Side-chain substitutions in an antibody Fv designed against a Brevundimonas DUF2867 protein

The site on the DUF2867 domain-containing protein from Brevundimonas poses a mixed chemical problem. Nonpolar side chains and small helical residues lie among aspartates, glutamates and arginines, so a binder has to cover hydrophobic surface while leaving the charges paired or solvated. All structures and binding effects here are model predictions, and experiments might show something different.

Target sequence: MAAAVELPIALPHPVLPGADWGDRYGVEGVAGPINARQAFENMVANAPRWIGQLMGLRNAVVRLVGLTSAEIGDFPVLSERADEMVIGFDDRHLDFRLMLRVDPQASGLNRVSIATLIERHNLLGRAYLAAITPFHKRIVARMLGGLAR

Starting Fv: VH: EVQLQESGPSLVKPSQTLSLTCSVTGDSITSAYWSWIRKFPGNKLEYMGYINSKGSPYYHPSLKSRISITRDTSKNQYYLQLNSVTTEDTATYYCARSGLDYWGQGTSVTVSS VL: DIVLTQSPATLSVTPGDSVSLSCRASQSVGIFLHWYQQKSHESPRLLIKYASFLESGIPSRFSGSGSGTDFTLSINSVETEDFGMYFCQQSFYWPKTFGGGTKLEIK

The two are predicted to dock like this:
Amino acid sequence: MAAAVELPIALPHPVLPGADWGDRYGVEGVAGPINARQAFENMVANAPRWIGQLMGLRNAVVRLVGLTSAEIGDFPVLSERADEMVIGFDDRHLDFRLMLRVDPQASGLNRVSIATLIERHNLLGRAYLAAITPFHKRIVARMLGGLAR
Amino acid sequence: EVQLQESGPSLVKPSQTLSLTCSVTGDSITSAYWSWIRKFPGNKLEYMGYINSKGSPYYHPSLKSRISITRDTSKNQYYLQLNSVTTEDTATYYCARSGLDYWGQGTSVTVSS
Amino acid sequence: DIVLTQSPATLSVTPGDSVSLSCRASQSVGIFLHWYQQKSHESPRLLIKYASFLESGIPSRFSGSGSGTDFTLSINSVETEDFGMYFCQQSFYWPKTFGGGTKLEIK
């Protein structure tokens, strides 16, 4: 399993022009051919059971600040094409986008990356993001890493 | 403690609109997402849709031509409207917080002439 | 829509027995599979999130396992209060879908 690495991301970003926070993770060496939807589904299929414990713990933490975590299945797909899938929602406290990309590498394999883009609207949105960030980073990195051999 | 309570008619005639209210206490409806679920005779559950914290609704594709989920933040209530009902819409209707961790008691609705 | 197939449809047991309830998804939902209990004349109750995370206040005799397409809810030493319906539910694909349920009943 290759380790996912944090990648640079520039703001403003066209996927969410108002975003004031963003991160990006990528993993290389992903076998193809694979499109963005297949990569996303394979991440889900490859998730180890301990990721569920992290997600449960994340949910417990966010309840302490009076919020309910949204599940991935609650997010509408905003755009989808062969090399890119964007999921997201707009909320009173923050707007959220998750952009998954599949980019070919010189090796003949693919890089799969996930950019997370957030526009925080108020103090509670800032508190929510602060609470979930360490869980988010660990979860995204692990699920991406599961795609590569 | 979050509590949800459904209210509305128990009997609706075919072709009419089913209108239900969910009253929420112990939480603001603008702080979470809120769902409608129904259970048919025979124990089949269907997730009908939800309304997000900004008031935008998302619907089950099979229902989207006749369902409406709305809210009134001043009353801390959200609503289900289901148009053009048939006997196949006979079910127990539940409101629930979107993580499905809190449910109302459920309200039985019969569609019959 | 993702079909969740629960088996068996009915499971008759004596209190003290240990049981396993199965849920199979028509395609992978990863870990986004959740379990609910519904007793007669009550609303559904969330037991387990993300295949294996036991919700607060749920007795430790309940546990969940599996990922992808095959999931199991286990009850170690069934108590009389555990009889009722059990449903699985997936949240990865829209719309969210439920399984058909397993009835746990006293033998």
């Amino acid at each position: 399993m290759a380790a996912a690495v944090e990648l640079p991301i520039a703001l403003p970003h066209p996927v969410l022009p108002g975003a004031d926070w963003g991160d990006r993770y990528g993993v290389e060496g992903v076998a193809g051919p694979i499109n963005a939807r297949q990569a996303f589904e394979n991440m889900v299929a490859n998730a180890p059971r301990w990721i569920g414990q992290l997600m449960g713990l994340r949910n417990a933490v966010v309840r302490l600040v009076g919020l309910t975590s949204a599940e991935i299945g609650d997010f509408p797909v905003l755009s989808e094409r062969a090399d890119e899938m964007v999921i997201g929602f707009d909320d009173r406290h923050l707007d959220f986008r998750l952009m998954l990309r599949v980019d070919p590498q010189a090796s003949g394999l693919n890089r799969v990356s996930i950019a997370t883009l957030i526009e925080r609207h108020n103090l509670l949105g800032r508190a929510y993001l602060a609470a979930i960030t360490p869980f988010h980073k660990r979860i995204v990195a692990r699920m991406l890493g599961g795609l590569a051999r | 403690e979050v509590q949800l309570q459904e209210s509305g008619p128990s009997l609706v005639k075919p072709s009419q609109t089913l209108s239900l209210t969910c009253s929420v206490t112990g939480d603001s409806i603008t702080s979470a997402y809120w769902s409608w679920i129904r259970k048919f005779p025979g124990n089949k559950l269907e997730y009908m849709g939800y309304i997000n914290s900004k008031g935008s609704p998302y619907y089950h594709p099979s229902l989207k031509s006749r369902i409406s989920i709305t809210r009134d933040t001043s009353k801390n209530q959200y609503y289900l409207q289901l148009n053009s009902v048939t006997t196949e819409d006979t079910a127990t209707y539940y409101c629930a917080r979107s993580g499905l961790d809190y449910w109302g008691q459920g309200t039985s609705v019969t569609v019959s002439s | 829509d993702i079909v969740l197939t629960q088996s068996p449809a009915t499971l008759s047991v004596t209190p003290g027995d240990s049981v396993s309830l199965s849920c199979r998804a028509s395609q992978s939902v990863g870990i986004f599979l959740h379990w609910y209990q519904q007793k007669s004349h009550e609303s559904p109750r969330l037991l387990i999130k993300y295949a294996s995370f036991l919700e607060s206040g749920i007795p430790s005799r309940f546990s969940g396992s599996g990922s992808g397409t095959d999931f199991t809810l286990s009850i170690n030493s069934v108590e009389t209060e555990d009889f009722g319906m059990y449903f699985c539910q997936q949240s990865f694909y829209w719309p969210k879908t439920f399984g058909g349920g397993t009835k746990l009943e006293i033998k």

The prefixes H: and L: mark the binder's heavy and light chains, and unprefixed residues belong to the target. Numbering is sequential along each chain. Each variant is compared with its parent, the best design up to that point.

(1) With the parent as the baseline, L:F53H lowers predicted affinity. In CDR-L2, L:Phe53 rests against helical Gln53 and Gly56. Histidine is smaller and more polar, but the variant cannot be placed reliably on the target, so the cause remains open.

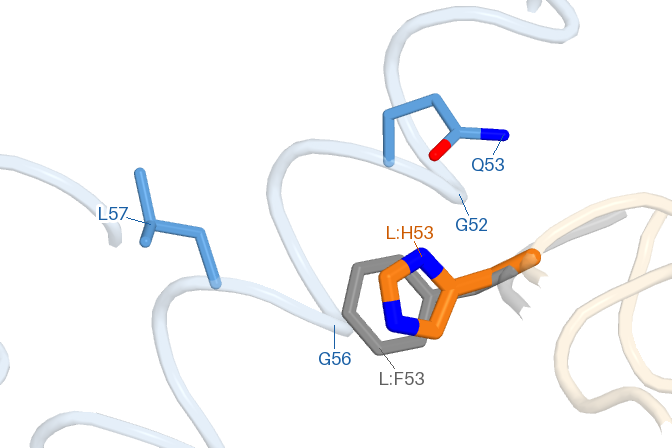
L:F53H beside target Gly52, Gln53, Gly56 and Leu57, with the old side chain gray, the new one orange and target residues blue. Dashes in these pictures mark polar contacts in a single prediction; the text goes by what most predictions agree on, which may be fewer bonds.

(2) The binder with L:S28Y is expected to bind far less avidly than the parent. L:Ser28 in CDR-L1 sits against Ala45, where a bulky ring may not fit. The variant's binding geometry is too uncertain to confirm a clash.

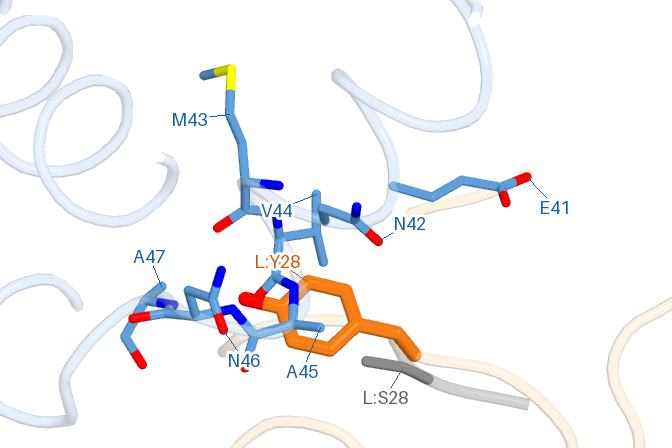
L:S28Y, overlaid on the parent's pose, near target Glu41, Val44, Ala45 and Asn46.

(3) The predicted consequence of L:I31L is greatly strengthened binding. L:Ile31 in CDR-L1 contacts Ala47 and Ile51, and leucine keeps both while reaching Arg49 and Met55. Moving the branch one carbon outward probably fits this largely nonpolar patch better. Elsewhere, L:Tyr50 gains packing with Glu71 and L:Ser52 with Arg49, H:Arg97 trades its hydrogen bond to Thr68 for packing, and H:Lys54 loses its salt bridge to Asp95. This variant becomes the parent.

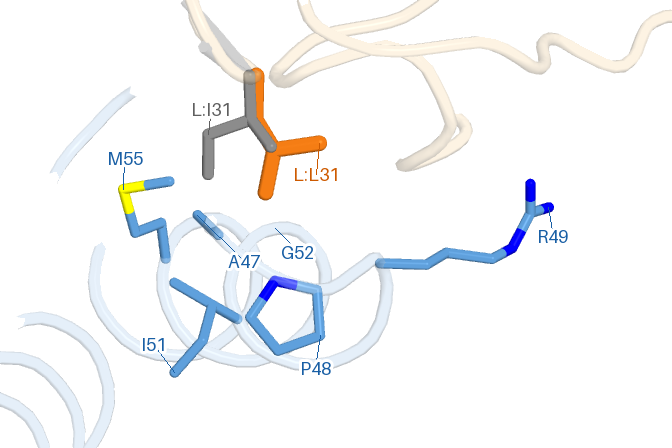
L:I31L with target Ala47, Arg49, Ile51 and Met55.

(4) Relative to the parent, H:T30L raises computed affinity. Both side chains at this CDR-H1 position lie against Arg92, and the backbone of H:Leu30 adds a hydrogen bond to His93. Leucine may suit the aliphatic stem of the arginine and settle the loop where that bond can form. The substitution is carried forward.

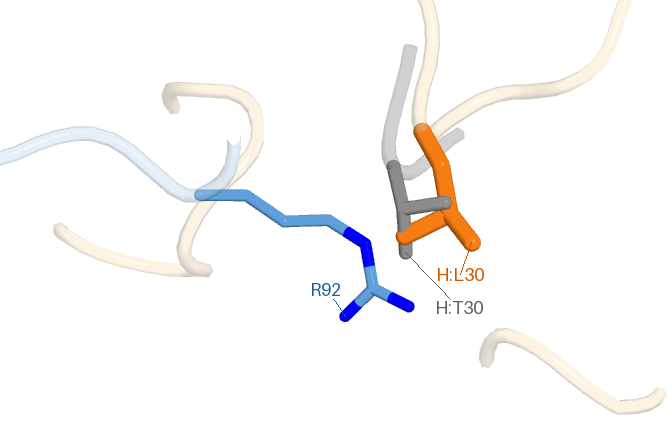
H:T30L beside target Arg92.

(5) With L:F92Y, the binder is predicted to bind much less avidly. L:Phe92 in CDR-L3 nestles among Phe40, Glu41, Val44 and Ile72. No dependable complex emerges for tyrosine, whose added hydroxyl may lack room or a polar partner in these mostly hydrophobic surroundings.

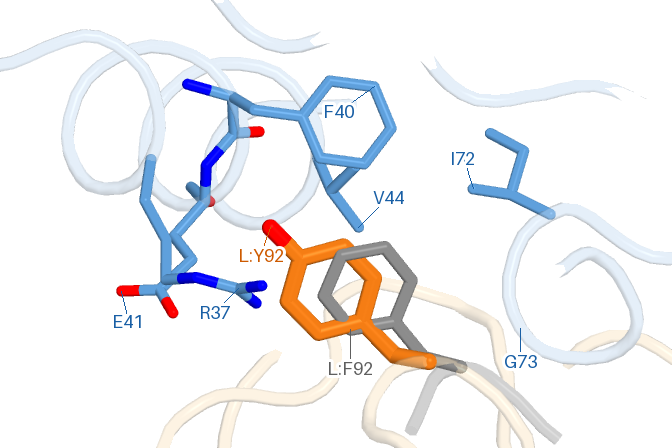
L:F92Y among target Phe40, Glu41, Val44 and Ile72.

(6) The modelled consequence of the reversion L:L31I is sharply weakened binding. Isoleucine retains Ala47 and Ile51 but gives up Arg49 and Met55, and L:Phe53 loses contact with Leu57. This mirrors variant 3 and points to shape as the deciding property, since the two residues are isomers. The parent keeps leucine.

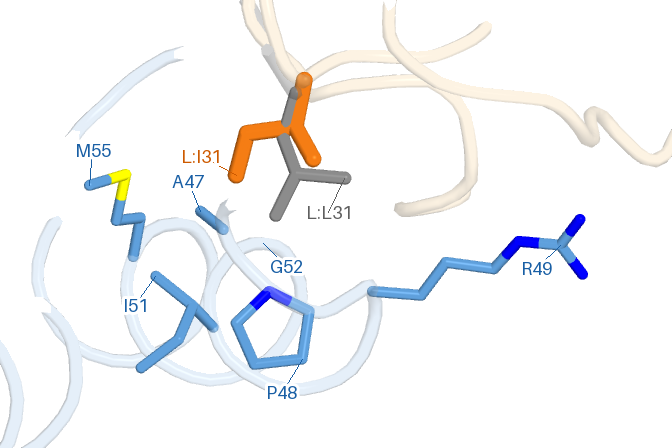
L:L31I with target Ala47, Arg49, Ile51 and Met55.

(7) Against the parent, L:F32I greatly lowers predicted affinity. The CDR-L1 ring of L:Phe32 spans Val44, Met55 and Ile72. Isoleucine is also hydrophobic but may be too short to bridge them, although the model offers no trustworthy arrangement in which to check this.

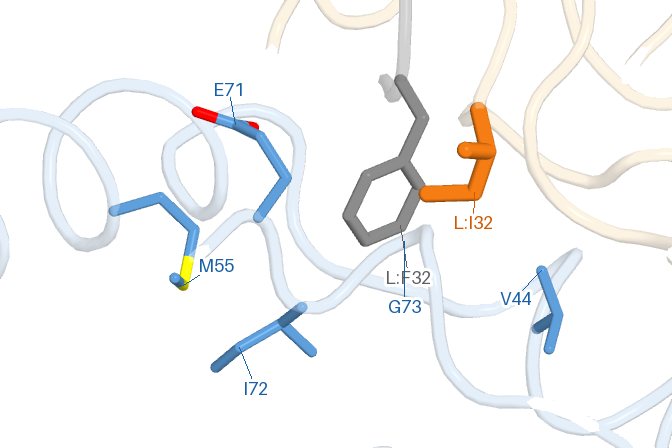
L:F32I near target Val44, Met55 and Ile72.

(8) The binder with H:Y33R is expected to bind less avidly than the parent. H:Tyr33 in CDR-H1 contacts Ala70, Phe89 and Asp91 and hydrogen-bonds to the aspartate. Arginine retains only Ala70 and forms no salt bridge with Asp91, though L:Ser91 gains a backbone hydrogen bond with Gly73. The position appears to favor a rigid ring with a polar tip over a flexible cation.

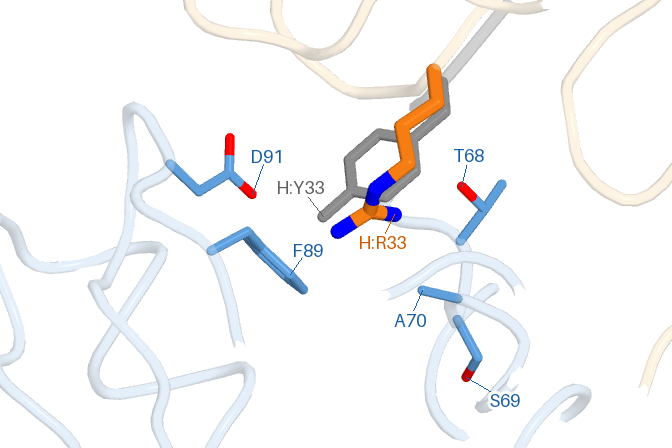
H:Y33R near target Ala70, Phe89 and Asp91.

(9) L:G30V results in much weaker computed binding. L:Gly30 in CDR-L1 only grazes Val44 and Ala45, and the variant's placement is unresolved. A branched side chain could crowd the target or disturb a loop conformation that depends on glycine.

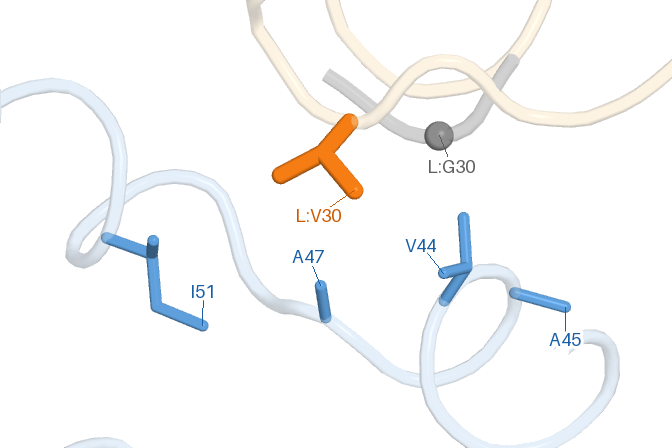
L:G30V beside target Val44, Ala45, Ala47 and Ile51.

(10) With the parent as the baseline, H:Y58G lowers modelled affinity. H:Tyr58 in CDR-H2 covers Pro76 and Phe89, whereas glycine makes no lasting contact. H:Tyr33 also loses its hold on Phe89 and Asp91, suggesting that a side chain here helps support the nearby interface.

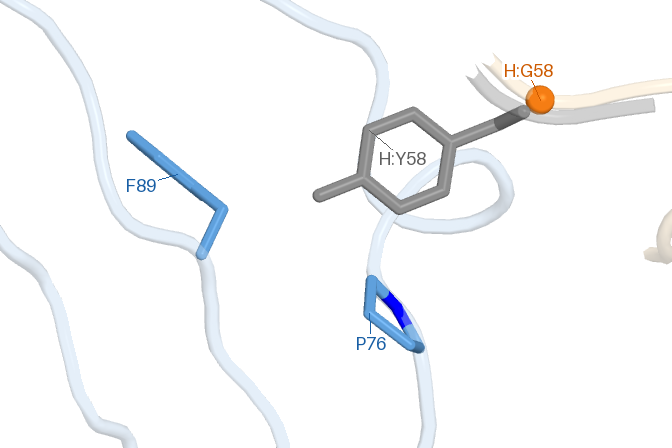
H:Y58G beside target Pro76 and Phe89.

(11) The L:Y50T binder is predicted to bind far less avidly. L:Tyr50 in CDR-L2 lies across Gly52, Met55, Gly56 and Glu71, with hydrogen bonds to Asn59 and Glu71. The glycines plausibly leave a flat helical face for the ring, and threonine probably lacks both the breadth and the reach to replace it. Its own contacts cannot be assigned with confidence.

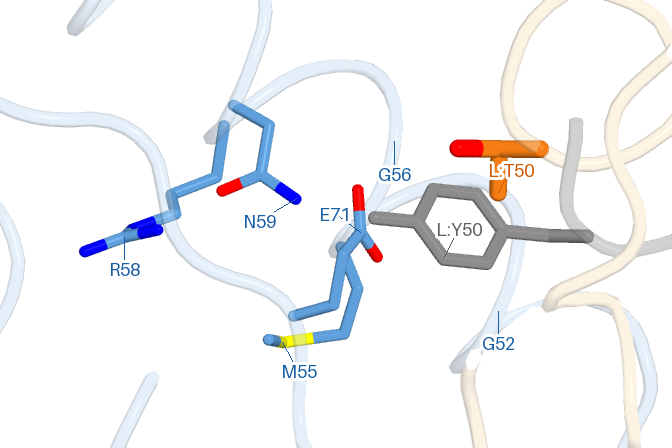
L:Y50T with target Gly52, Met55, Gly56, Asn59 and Glu71.

(12) The predicted consequence of H:N52D is weakened binding. H:Asn52 in CDR-H2 brushes Phe89 and Asp90, while aspartate holds no steady contact. The H:Leu30 bond to His93 and the H:Tyr33 contacts with Asp91 also disappear. Repulsion from Asp90 and Asp91 is a likely cause.

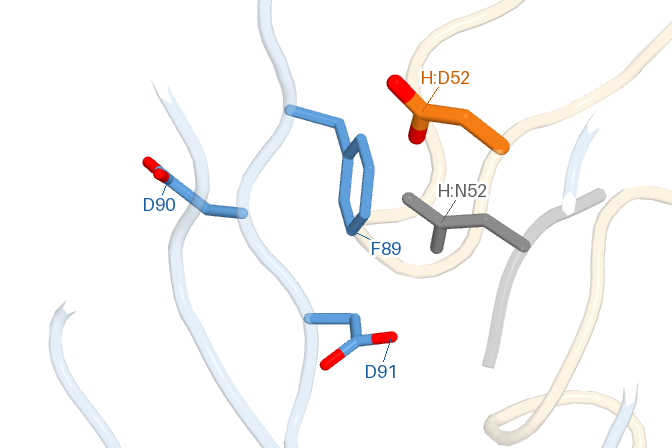
H:N52D near target Phe89, Asp90 and Asp91.

(13) Compared with the parent, L:K96Y lowers computed affinity by a large margin. L:Lys96 in CDR-L3 forms a salt bridge with Asp74, which neutral tyrosine cannot reproduce. Without a reliable model of the variant complex, lost charge and added bulk both remain possible explanations.

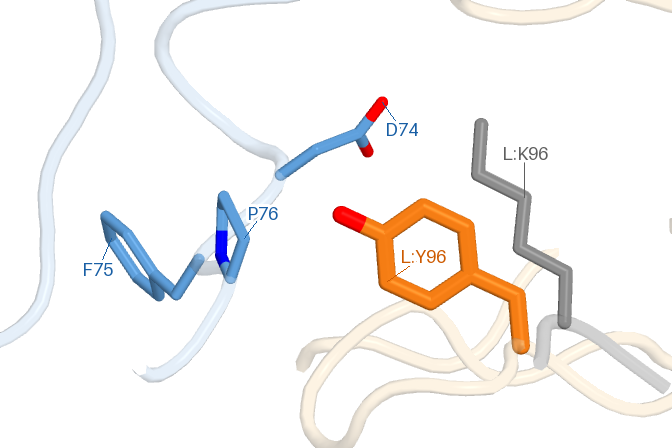
L:K96Y near target Asp74, Phe75 and Pro76.

(14) The binder with L:F53N is expected to bind about as avidly as the parent. Ring packing against Gln53, Gly56 and Leu57 gives way to a hydrogen bond with the Gly52 backbone. L:Ser52 switches its hydrogen bonding from Gln53 to Arg49, and H:Asp101 loses its salt bridge to Arg63. These changes appear to balance, so polarity alone does not explain the histidine result in variant 1. The parent retains phenylalanine.

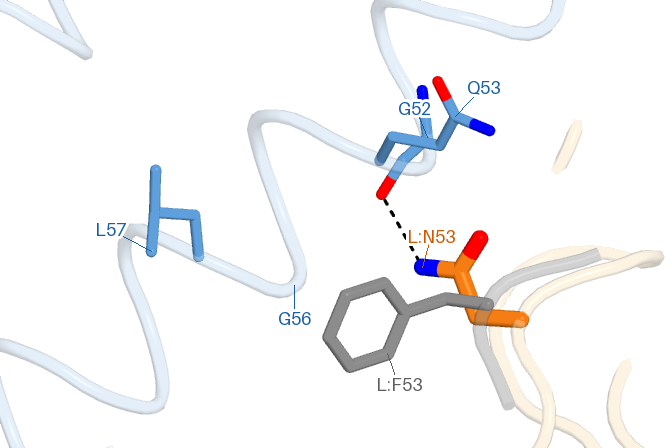
L:F53N beside target Gly52, Gln53, Gly56 and Leu57.

(15) L:F92D leads to greatly weakened binding in the predictions. It removes the ring that contacts Phe40, Glu41, Val44 and Ile72, and no well-defined complex results. A carboxylate would probably be costly to bury, especially beside Glu41. Together with variant 5, this suggests a preference for a wholly nonpolar side chain.

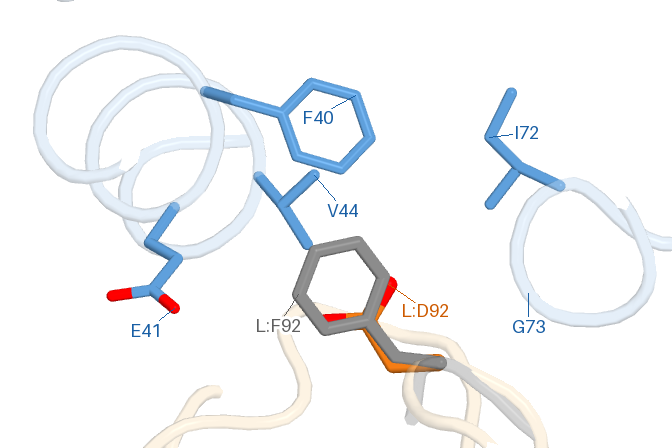
L:F92D, overlaid on the parent's pose, among target Phe40, Glu41, Val44 and Ile72.

(16) Relative to the parent, H:R97F sharply lowers predicted affinity. H:Arg97 in CDR-H3 lies near the like-charged Arg63; phenylalanine removes that pairing and contacts Thr68. New interactions link H:Lys54 to Asp95, L:Ser52 to Arg49 and L:Ser91 to Gly73, but H:Leu30 loses His93 and H:Tyr33 loses Asp91. Those losses may contribute, though the contacts do not explain so large a drop.

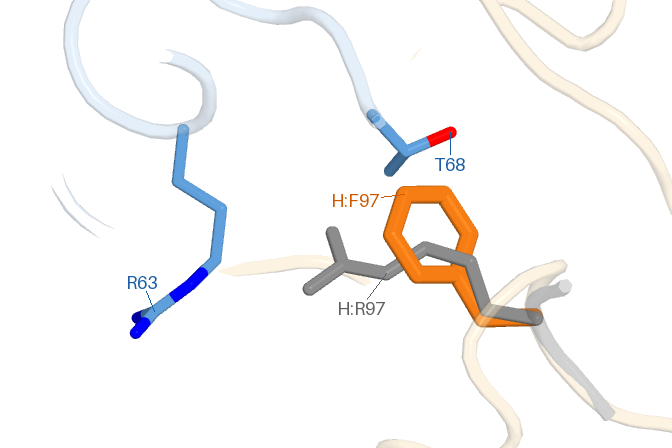
H:R97F near target Arg63 and Thr68.

(17) The binder with H:Y58L is predicted to bind more avidly than the parent. Tyrosine packs against Pro76 and Phe89, whereas leucine only skims Asp74 and Pro76. However, H:Asn52 and H:Ser56 now pack against Phe89, and H:Tyr33 gains Phe75 while losing its packing, but not its hydrogen bond, with Asp91. Leucine may let these neighbors approach while still providing support that glycine cannot. The substitution is kept.

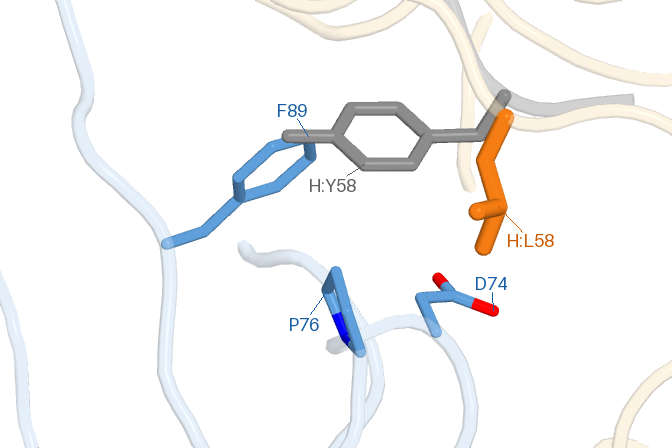
H:Y58L beside target Asp74, Pro76 and Phe89.

The best design overall combines L:I31L, H:T30L and H:Y58L. Its interface is modelled with confidence, and its predicted binding is far better than that of the starting Fv.

Final Fv: VH: EVQLQESGPSLVKPSQTLSLTCSVTGDSILSAYWSWIRKFPGNKLEYMGYINSKGSPLYHPSLKSRISITRDTSKNQYYLQLNSVTTEDTATYYCARSGLDYWGQGTSVTVSS VL: DIVLTQSPATLSVTPGDSVSLSCRASQSVGLFLHWYQQKSHESPRLLIKYASFLESGIPSRFSGSGSGTDFTLSINSVETEDFGMYFCQQSFYWPKTFGGGTKLEIK

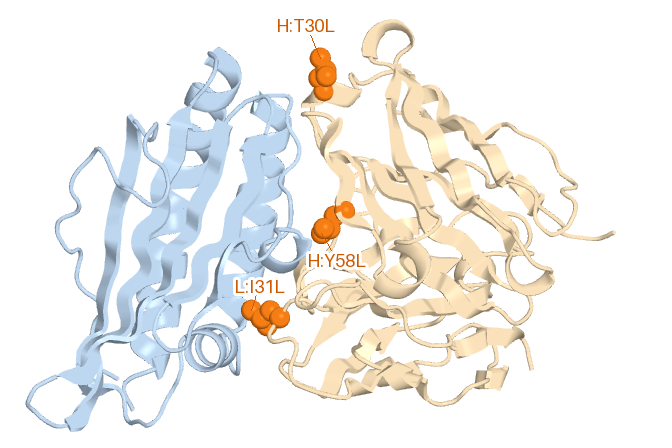
The final complex, with the target pale blue, the binder pale orange and the side chains from L:I31L, H:T30L and H:Y58L as orange spheres.

Against this target, the predictions favor closely fitted light-chain hydrophobes over Val44, Ile51, Met55 and Ile72, namely L:Leu31, L:Phe32 and L:Phe92. They also favor the ring and hydroxyl of L:Tyr50 along the helix, the positive charge of L:Lys96 at Asp74, and the small residues L:Ser28 and L:Gly30 near Ala45. Position L:53 accepts phenylalanine or asparagine, but histidine fares worse.

On the heavy chain, the predictions favor H:Leu30 against Arg92, H:Tyr33 at Phe89 and Asp91, neutral H:Asn52 beside the acidic strand, and the medium-sized aliphatic H:Leu58. They disfavor added polarity at L:92, beta-branched replacements at L:30 to L:32, acid at H:52 and removal of the side chain at H:58. They also disfavor exchanging H:Arg97 for phenylalanine, despite the apparent charge conflict with Arg63.